User: The target is the killer toxin Kp4 domain-containing protein from Dikarya, and the binder is a 91-residue minibinder.
Target: MQISQLLLATVAGLATTTSAALGINCRGSSLCSGDHVLSELNTKVQALPDSNTYGNGVHIACVGHICAFLQNISGTKTGAEVKQYVQNLLNHGCKTCGSDPTEPGNNVDNGELTVNYVSSP
Starting binder: SDDIFYFFSSRDARAFDKAFQDFYAFRDKNEGRSKSSIARDFARRFEKNFGSRGARAAREMRSRRFKSNDDFFNFMGNHFDRRALRLARAA

Predicted structure:
């Protein structure tokens, strides 16, 4: 009885840790610097047409070498959707860089809007 | 040997930027995992993407002894970041 309960708790703990997905976050390269950069980037993003569409890897907007782009999505996302993703990063407390999941479930593995350093903006 | 990405010139900036972002996405997807094969997994992915151009970097990823997955991510992040700066200055 107690051995079975211990094994079940151990498996549940391991499964929980191994199945935990990374959600919205403020991670990026160590080259991400500047406390106002994401807000300035968001100002540029909010000015884009809602009807634009963007595929993976397209630099949607940049402040210097810090750019917004999509990763691991299916098809395209609209300007209206991208505006929400960047705003979500700001609301989350990100200052420079981060990634926001594009799909329900708060899991960047299923697609993300990323703000990070690029060598060629 | 100090710059494992020396094969990326300023003419390769787009290819480098793709590899740079692939690394950070891989780190975020795999950070916190206890799996000891992280460096080998990324090396295989990297070599598939870049073929013989990436072979030296992939060998460095496989042959180095990393104390932890975080040690691997820090090592790779430092190399990617240094190269990104060189390419940005050259542009």
């Amino acid at each position: 009885m107690q051995i079975s309960q211990l094994l079940l708790a151990t498996v549940a703990g391991l499964a929980t840790t191994t199945s935990a997905a990374l959600g919205i976050n403020c991670r990026g390269s160590s080259l991400c610097s500047g406390d106002h950069v994401l807000s300035e980037l968001n100002t540029k993003v909010q000015a884009l047409p809602d009807s634009n569409t963007y595929g993976n890897g397209v630099h949607i907007a940049c402040v210097g070498h810090i750019c917004a782009f999509l990763q691991n999505i299916s098809g395209t996302k609209t300007g209206a959707e991208v505006k929400q993703y960047v705003q979500n990063l700001l609301n989350h407390g990100c200052k420079t860089c981060g990634s926001d999941p594009t799909e329900p479930g708060n899991n960047v593995d299923n697609g993300e809007l990323t703000v990070n350093y690029v060598s060629s903006p | 040997s100090d710059d494992i990405f020396y094969f990326f010139s300023s003419r390769d900036a787009r290819a480098f930027d793709k590899a740079f972002q692939d690394f950070y996405a891989f780190r975020d997807k795999n950070e916190g995992r206890s799996k000891s094969s992280i460096a080998r997994d990324f090396a295989r992915r990297f070599e598939k993407n870049f073929g013989s151009r990436g072979a030296r970097a992939a060998r460095e990823m496989r042959s180095r002894r990393f104390k932890s997955n975080d040690d691997f991510f820090n090592f790779m992040g430092n190399h990617f970041d240094r190269r990104a700066l060189r390419l940005a200055r050259a542009a």
Every effect on binding discussed here comes from a computed interface score on modelled structures, not from an experiment. Take the first design: R83->Q, in helix 4 of the binder. What does it do?

Model: It is expected to hurt binding badly, so the start remains the current lead. The contacts don't explain why: R83 has no steady contact with the target, yet with Q83 the model no longer settles on a clear placement for the binder. The mutation swaps a positive charge for a neutral amide, but the model shows no target partner for that charge.

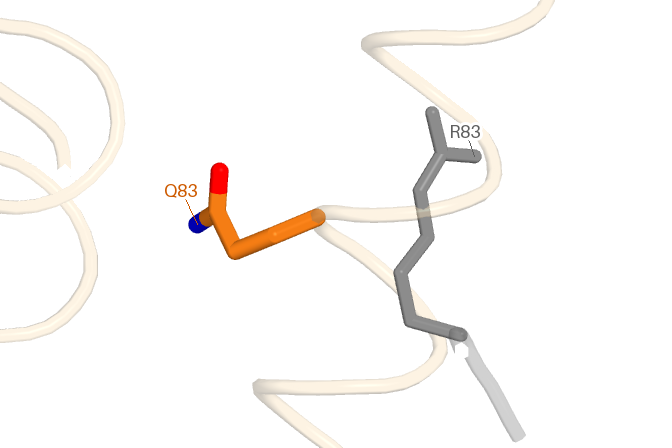
Close-up of R83->Q, with the old side chain in gray and the new one in orange, laid onto the earlier pose; no target residue (blue in these views) is close enough to be drawn. Only one of the repeated predictions is pictured each time, with dashes for its possible hydrogen bonds; the text goes by what most predictions agree on, which may be fewer bonds.

User: Next, D28->E in helix 1 together with E60->I in helix 3?

Model: This pair is expected to help, and it becomes the current lead. D28 sits against the target's L22 and forms a salt bridge with the target's R27. E28 instead hydrogen-bonds to target N25 and S99, packs against L22 and V108, and pairs backbone to backbone with L22, although it also lies near the like-charged E112. Residue 60 touches nothing on the target before or after. The longer acidic side chain may simply reach more partners, but the two mutations aren't separated.

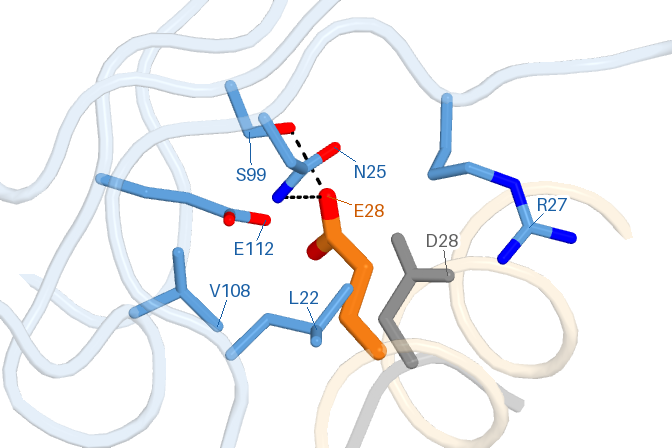
Close-up of D28->E beside target residues L22, N25, R27, S99, V108 and E112.

User: On that lead, what about Y24->Q with A25->S, neighbors in helix 1?

Model: Binding is expected to suffer greatly, and the lead stays. Y24 lies against target G28 and S29; Q24 makes only glancing contact there and with N116. Residue 25 grazes the target in either form. Nearby, binder F20 loses its packing on S29, while F16 picks up S119. Loss of the aromatic ring is a likely reason, though the pair can't assign blame.

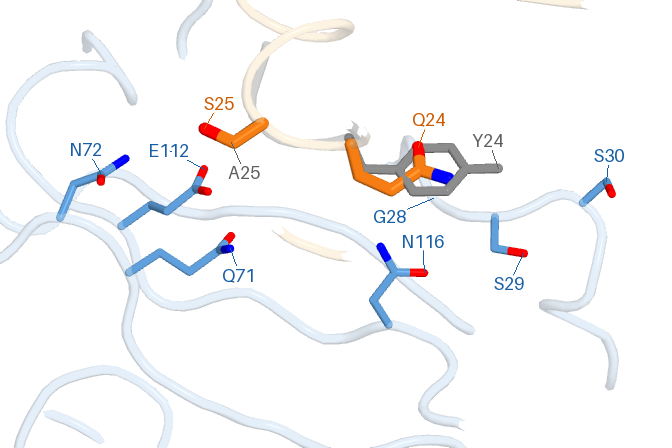
Close-up of Y24->Q and A25->S near target residues G28, S29, Q71, N72 and N116.

User: And Y24->K on its own?

Model: That is also expected to hurt a great deal, so the lead is unchanged. This time position 24 is tested alone. The tyrosine's contact with G28 and S29 has no readable replacement, because the model can't place the lysine variant with confidence. Lysine has no ring to offer and brings a charge, which probably suits this patch poorly.

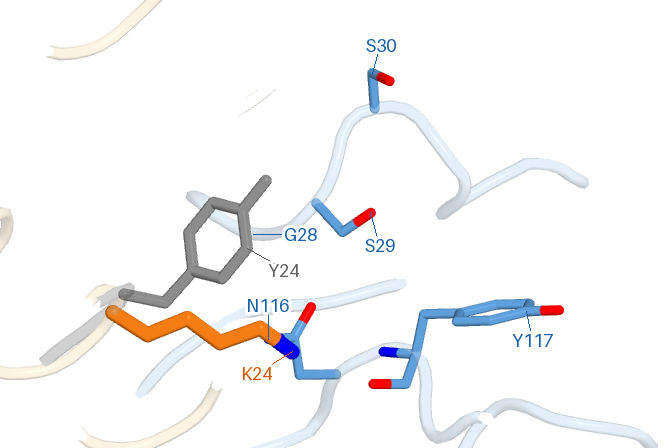
Close-up of Y24->K, laid onto the earlier pose, near target residues G28, S29, S30, N116 and Y117.

User: One turn earlier in the same helix, F20->S?

Model: It is expected to make almost no difference, and the lead is kept. F20 packs on target S29 and Y117, and S20 reaches neither. The binder's A88 also loses its packing on S119. Since a small polar side chain costs so little, the phenylalanine's contacts probably contribute little to the predicted binding.

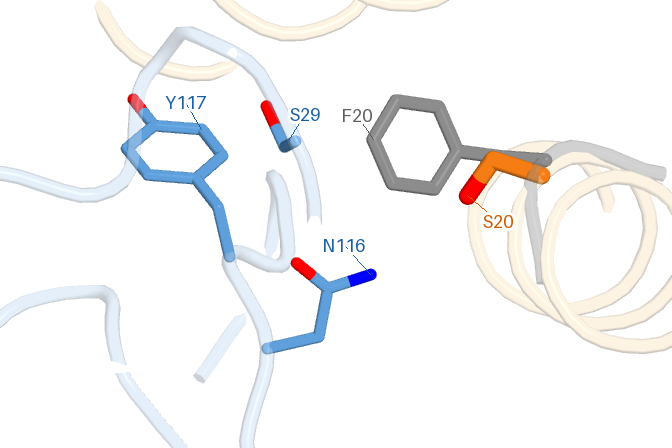
Close-up of F20->S near target residues S29, N116 and Y117.

User: Now three at once: K29->Y in helix 1, with A84->L and A88->Y in helix 4?

Model: Together they are expected to hurt severely; the lead holds. In the lead, K29 packs on target D109 and forms a salt bridge with it, A84 rests on Y117, and A88 rests on S119. The triple variant gives no dependable placement, so its new contacts can't be read. Larger side chains may crowd the two alanine sites, but the loss of K29's charge could matter just as much.

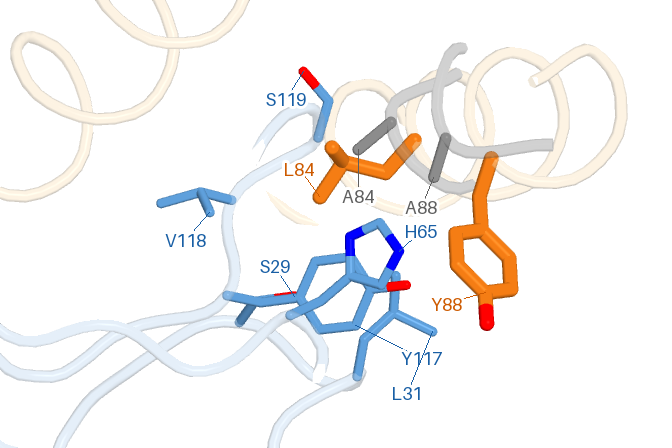
Close-up of A84->L and A88->Y near target residues L31, H65, Y117, V118 and S119.

User: What about D17->Q, near the start of helix 1's contact face?

Model: A large loss is expected, and the current lead stands. D17 hydrogen-bonds to target S119, and with Q17 the predicted docking becomes uncertain. Glutamine can still hydrogen-bond but is longer and uncharged, so the aspartate's compact size or its negative charge seems to matter here.

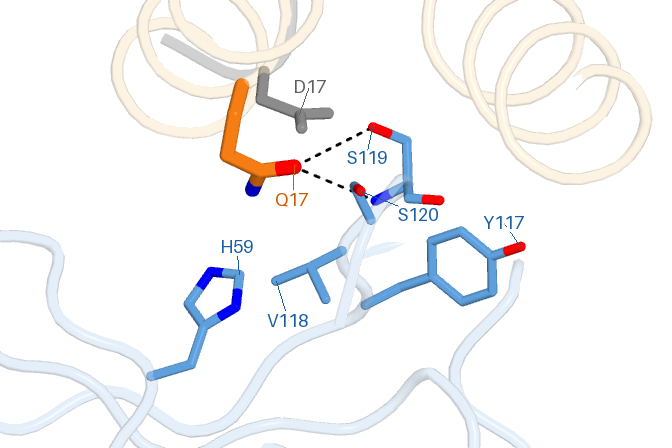
Close-up of D17->Q near target residues Y117, V118, S119 and S120.

User: F20->R with Y24->W?

Model: This design is expected to hurt binding strongly, leaving the lead in place. F20's packing on S29 and Y117 and Y24's on G28 and S29 both give way to an unsettled pose. Tryptophan keeps an aromatic ring, so aromaticity alone doesn't rescue the pair. Added bulk at 24 or the new charge at 20 could be at fault, and the design can't say which.

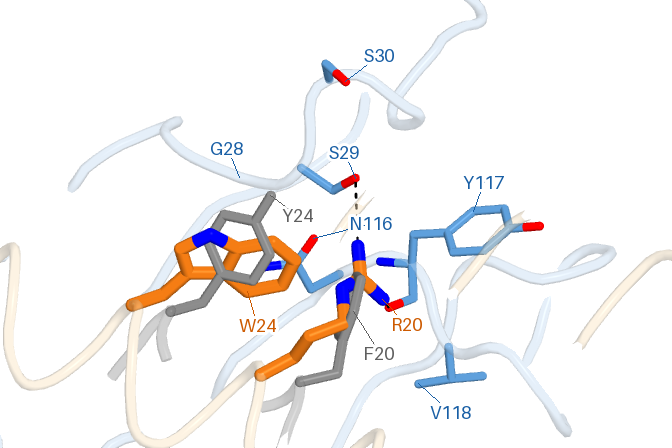
Close-up of Y24->W and F20->R near target residues G28, S29, N116 and Y117.

User: K29->M, plus L87->F and A88->E in helix 4?

Model: Expect another heavy loss, with no change of lead. Here the pose can be read. M29 still packs on D109 but can't form the salt bridge. F87 grazes S119 just as L87 does. E88 leaves S119 for H65 and a hydrogen bond with Y117, and E28 loses its bond to N25. Giving up a positive charge beside D109 is one plausible cause, though the mutations aren't separated.

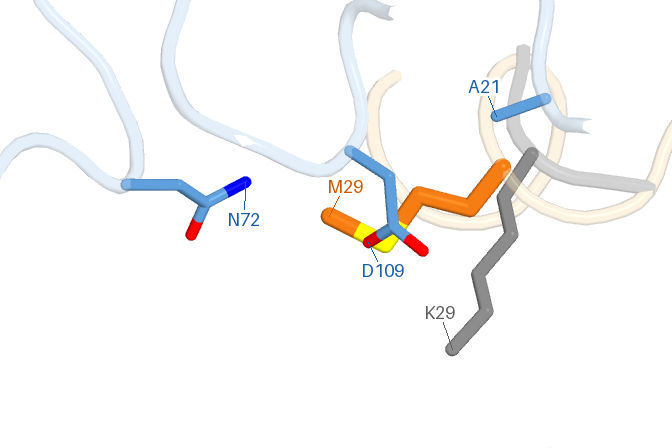
Close-up of K29->M near target residues A21, N72 and D109.

User: Y24->T with L85->V, the latter in helix 4?

Model: The pair is expected to hurt binding badly, and the lead remains. Y24 covers G28 and S29, while L85 lightly touches L31 and Y117. Neither replacement has a trustworthy position in the model. Both are smaller, and threonine also lacks the ring, so lost contact surface is a reasonable guess.

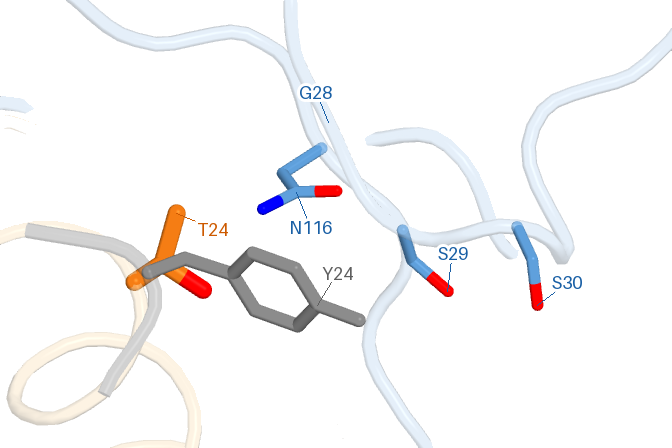
Close-up of Y24->T near target residues G28, S29, S30 and N116.

User: Back to position 28: E28->N, alone?

Model: This one is expected to help, and it becomes the current lead. N28 keeps the backbone pairing with L22 and the hydrogen bond to S99. It gives up the bond to N25 and the packing on L22 and V108, but now hydrogen-bonds to E112. Elsewhere, binder K29 gains a backbone pairing with A21 and a side-chain bond to D109's backbone, and Q21's backbone bonds to Q71. A neutral amide probably suits E112 better than a second acid does.

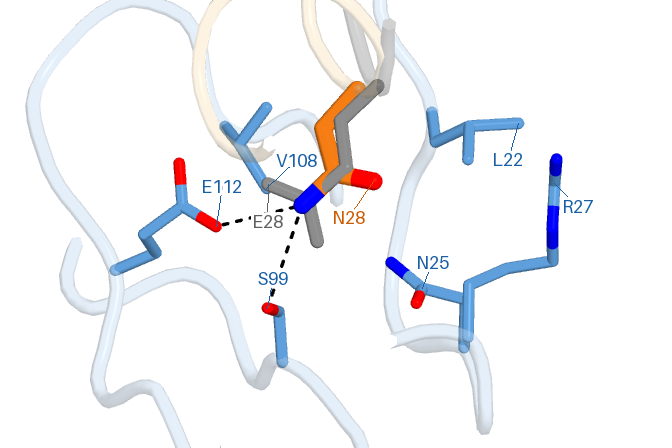
Close-up of E28->N near target residues L22, N25, S99, V108 and E112.

User: A84->P in helix 4?

Model: It is expected to do serious harm, so the lead carries on. A84 packs on target Y117, and the proline variant has no reliable pose. Proline tends to disrupt helices, which likely upsets the surface that helix 4 presents.

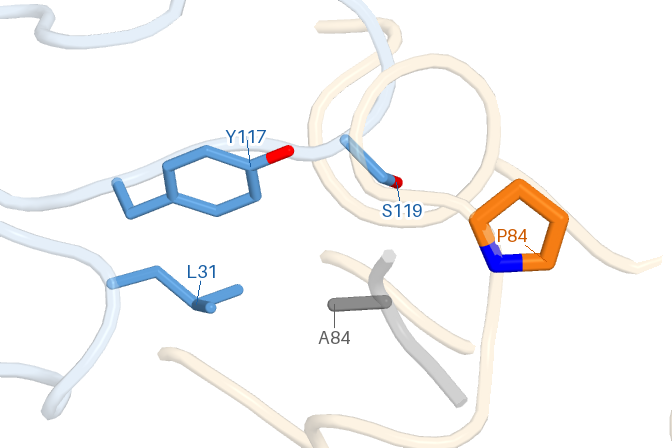
Close-up of A84->P, laid onto the earlier pose, near target residues L31, Y117 and S119.

User: Y6->A in a loop, F20->M in helix 1 and N49->R in helix 2?

Model: The trio is expected to help and is the new current lead. Residues 6 and 49 have no steady target contact in either form. M20 touches S29 and Y117 more lightly than F20 does. D17, meanwhile, gains packing on V118 and S119 and a bond to S119's backbone, while binder R27 loses its bond to G28's backbone. The better-seated D17 may account for the gain, but no single mutation can claim it.

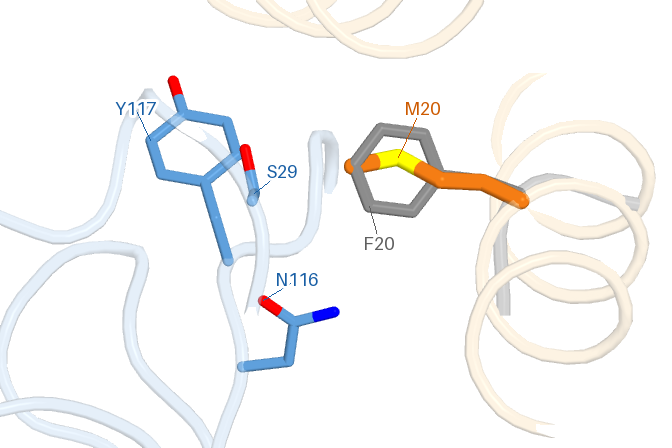
Close-up of F20->M near target residues S29, N116 and Y117.

User: Q21->T in helix 1, E31->W in the loop after it, and A88->Q in helix 4?

Model: Binding is expected to get plainly worse, and the lead stays. Q21 bonds with N116 and Y117's backbone; T21 loses both, keeping its packing on F69 and its backbone bond to Q71. W31 packs on L22 and target R27, but E31's salt bridge with R27 and backbone pairing with A20 are gone. Q88 trades S119 for H65 and Y117. Fewer polar partners for 21 and 31 is the likeliest reading, with the shares unknown.

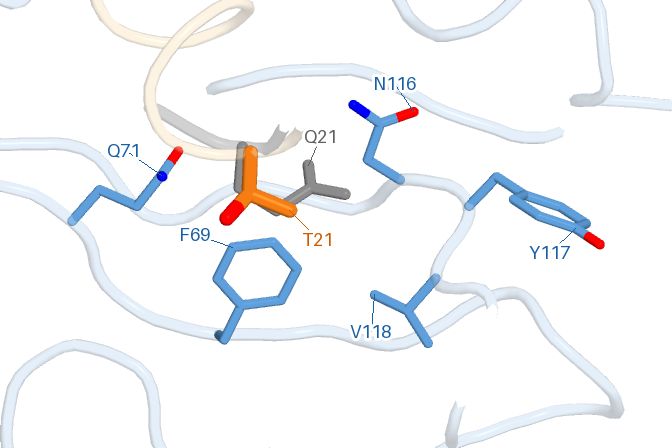
Close-up of Q21->T near target residues F69, Q71, N116 and Y117.

User: A13->Y and K29->F in helix 1, with A88->P in helix 4?

Model: A steep loss is expected, and the lead is untouched. A13 only brushes S119 and S120, K29 packs on D109 and bonds to its backbone, and A88 packs on S119. The variant has no clear binding pose. Proline within helix 4 is a natural suspect, but the added bulk at 13 and the lost charge at 29 are too.

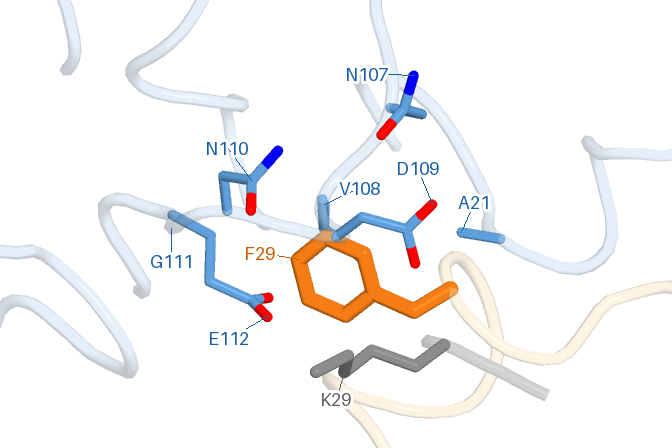
Close-up of K29->F, laid onto the earlier pose, near target residues A21, V108, D109 and E112.

User: A13->G, E31->R and L85->R?

Model: They are expected to hurt very much, so the lead is retained. R31 faces target R27, like charge against like, and loses the salt bridge, the pairing with A20 and the packing on L22. Q21 also drops its contacts with N116 and Y117. G13 still brushes S119 and S120, and R85 still packs on L31. The charge clash at 31 is the clearest suspect, though not an isolated one.

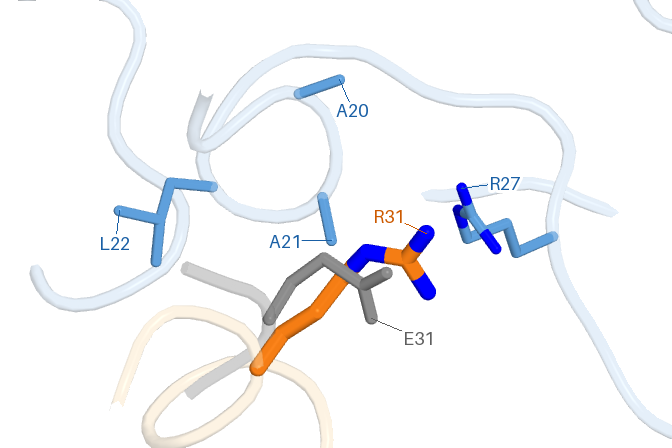
Close-up of E31->R near target residues A20, A21, L22 and R27.

User: A25->G with K29->R, both in helix 1?

Model: Little change is expected, and the current lead is kept. G25 still brushes Q71 and E112. R29 pairs with A21 through its backbone but loses K29's packing on D109 and the bond to that residue's backbone. Arginine retains the positive charge, which may be why the swap is tolerated.

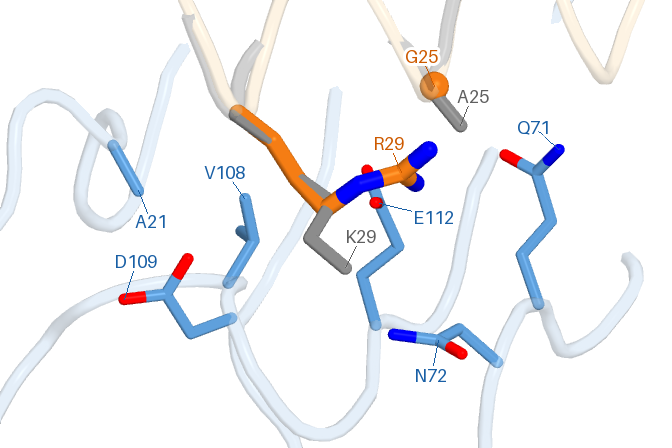
Close-up of K29->R and A25->G near target residues A21, Q71, N72, D109 and E112.

User: So which design is best overall, and what does this target want from a binder?

Model: The best is the lead that gained Y6->A, F20->M and N49->R. Relative to the start it also carries D28->N and E60->I, and its predicted binding is far better.
Best binder: SDDIFAFFSSRDARAFDKAMQDFYAFRNKNEGRSKSSIARDFARRFEKRFGSRGARAARIMRSRRFKSNDDFFNFMGNHFDRRALRLARAA

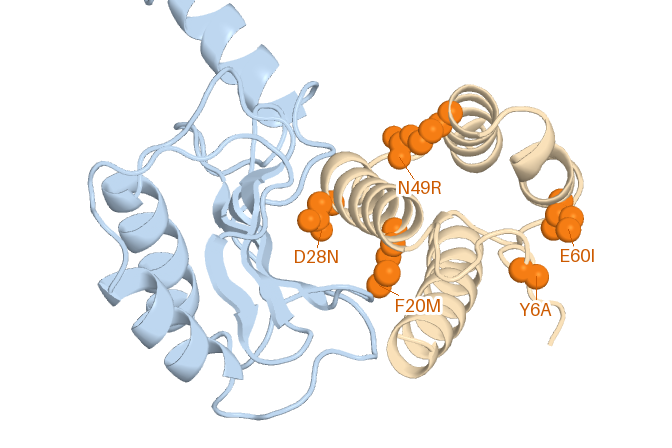
The whole final complex, with the target in pale blue, the binder in pale orange and the side chains that differ from the start as orange spheres.

The predictions favor a helix 1 that is polar at most contact points, with one key aromatic. At 24, keep tyrosine over G28 and S29: lysine fails alone, and glutamine, threonine and tryptophan fail in combinations. At 17, keep a compact acid for S119 and S120. At 28, a neutral asparagine beside S99 and E112 is favored over glutamate. At 21, glutamine serves N116 and Y117, and at 31, glutamate answers the target's R27; replacements there lose only in mixed designs, so confidence is lower. At 29, a positive charge looks useful near D109, since arginine is tolerated while tyrosine, methionine and phenylalanine appear only in losing combinations. Position 20 is forgiving: serine costs little, and methionine sits in the best design.

On helix 4, D81 hydrogen-bonds to S29 and S30 but is never varied. Small alanines at 84 and 88 suit Y117 and S119, and L85 covers L31. Avoid proline at 84, and be wary of bulk or charge at either alanine, where the evidence comes from combined mutations. Leave R83 alone too, even though its contacts don't show why it matters.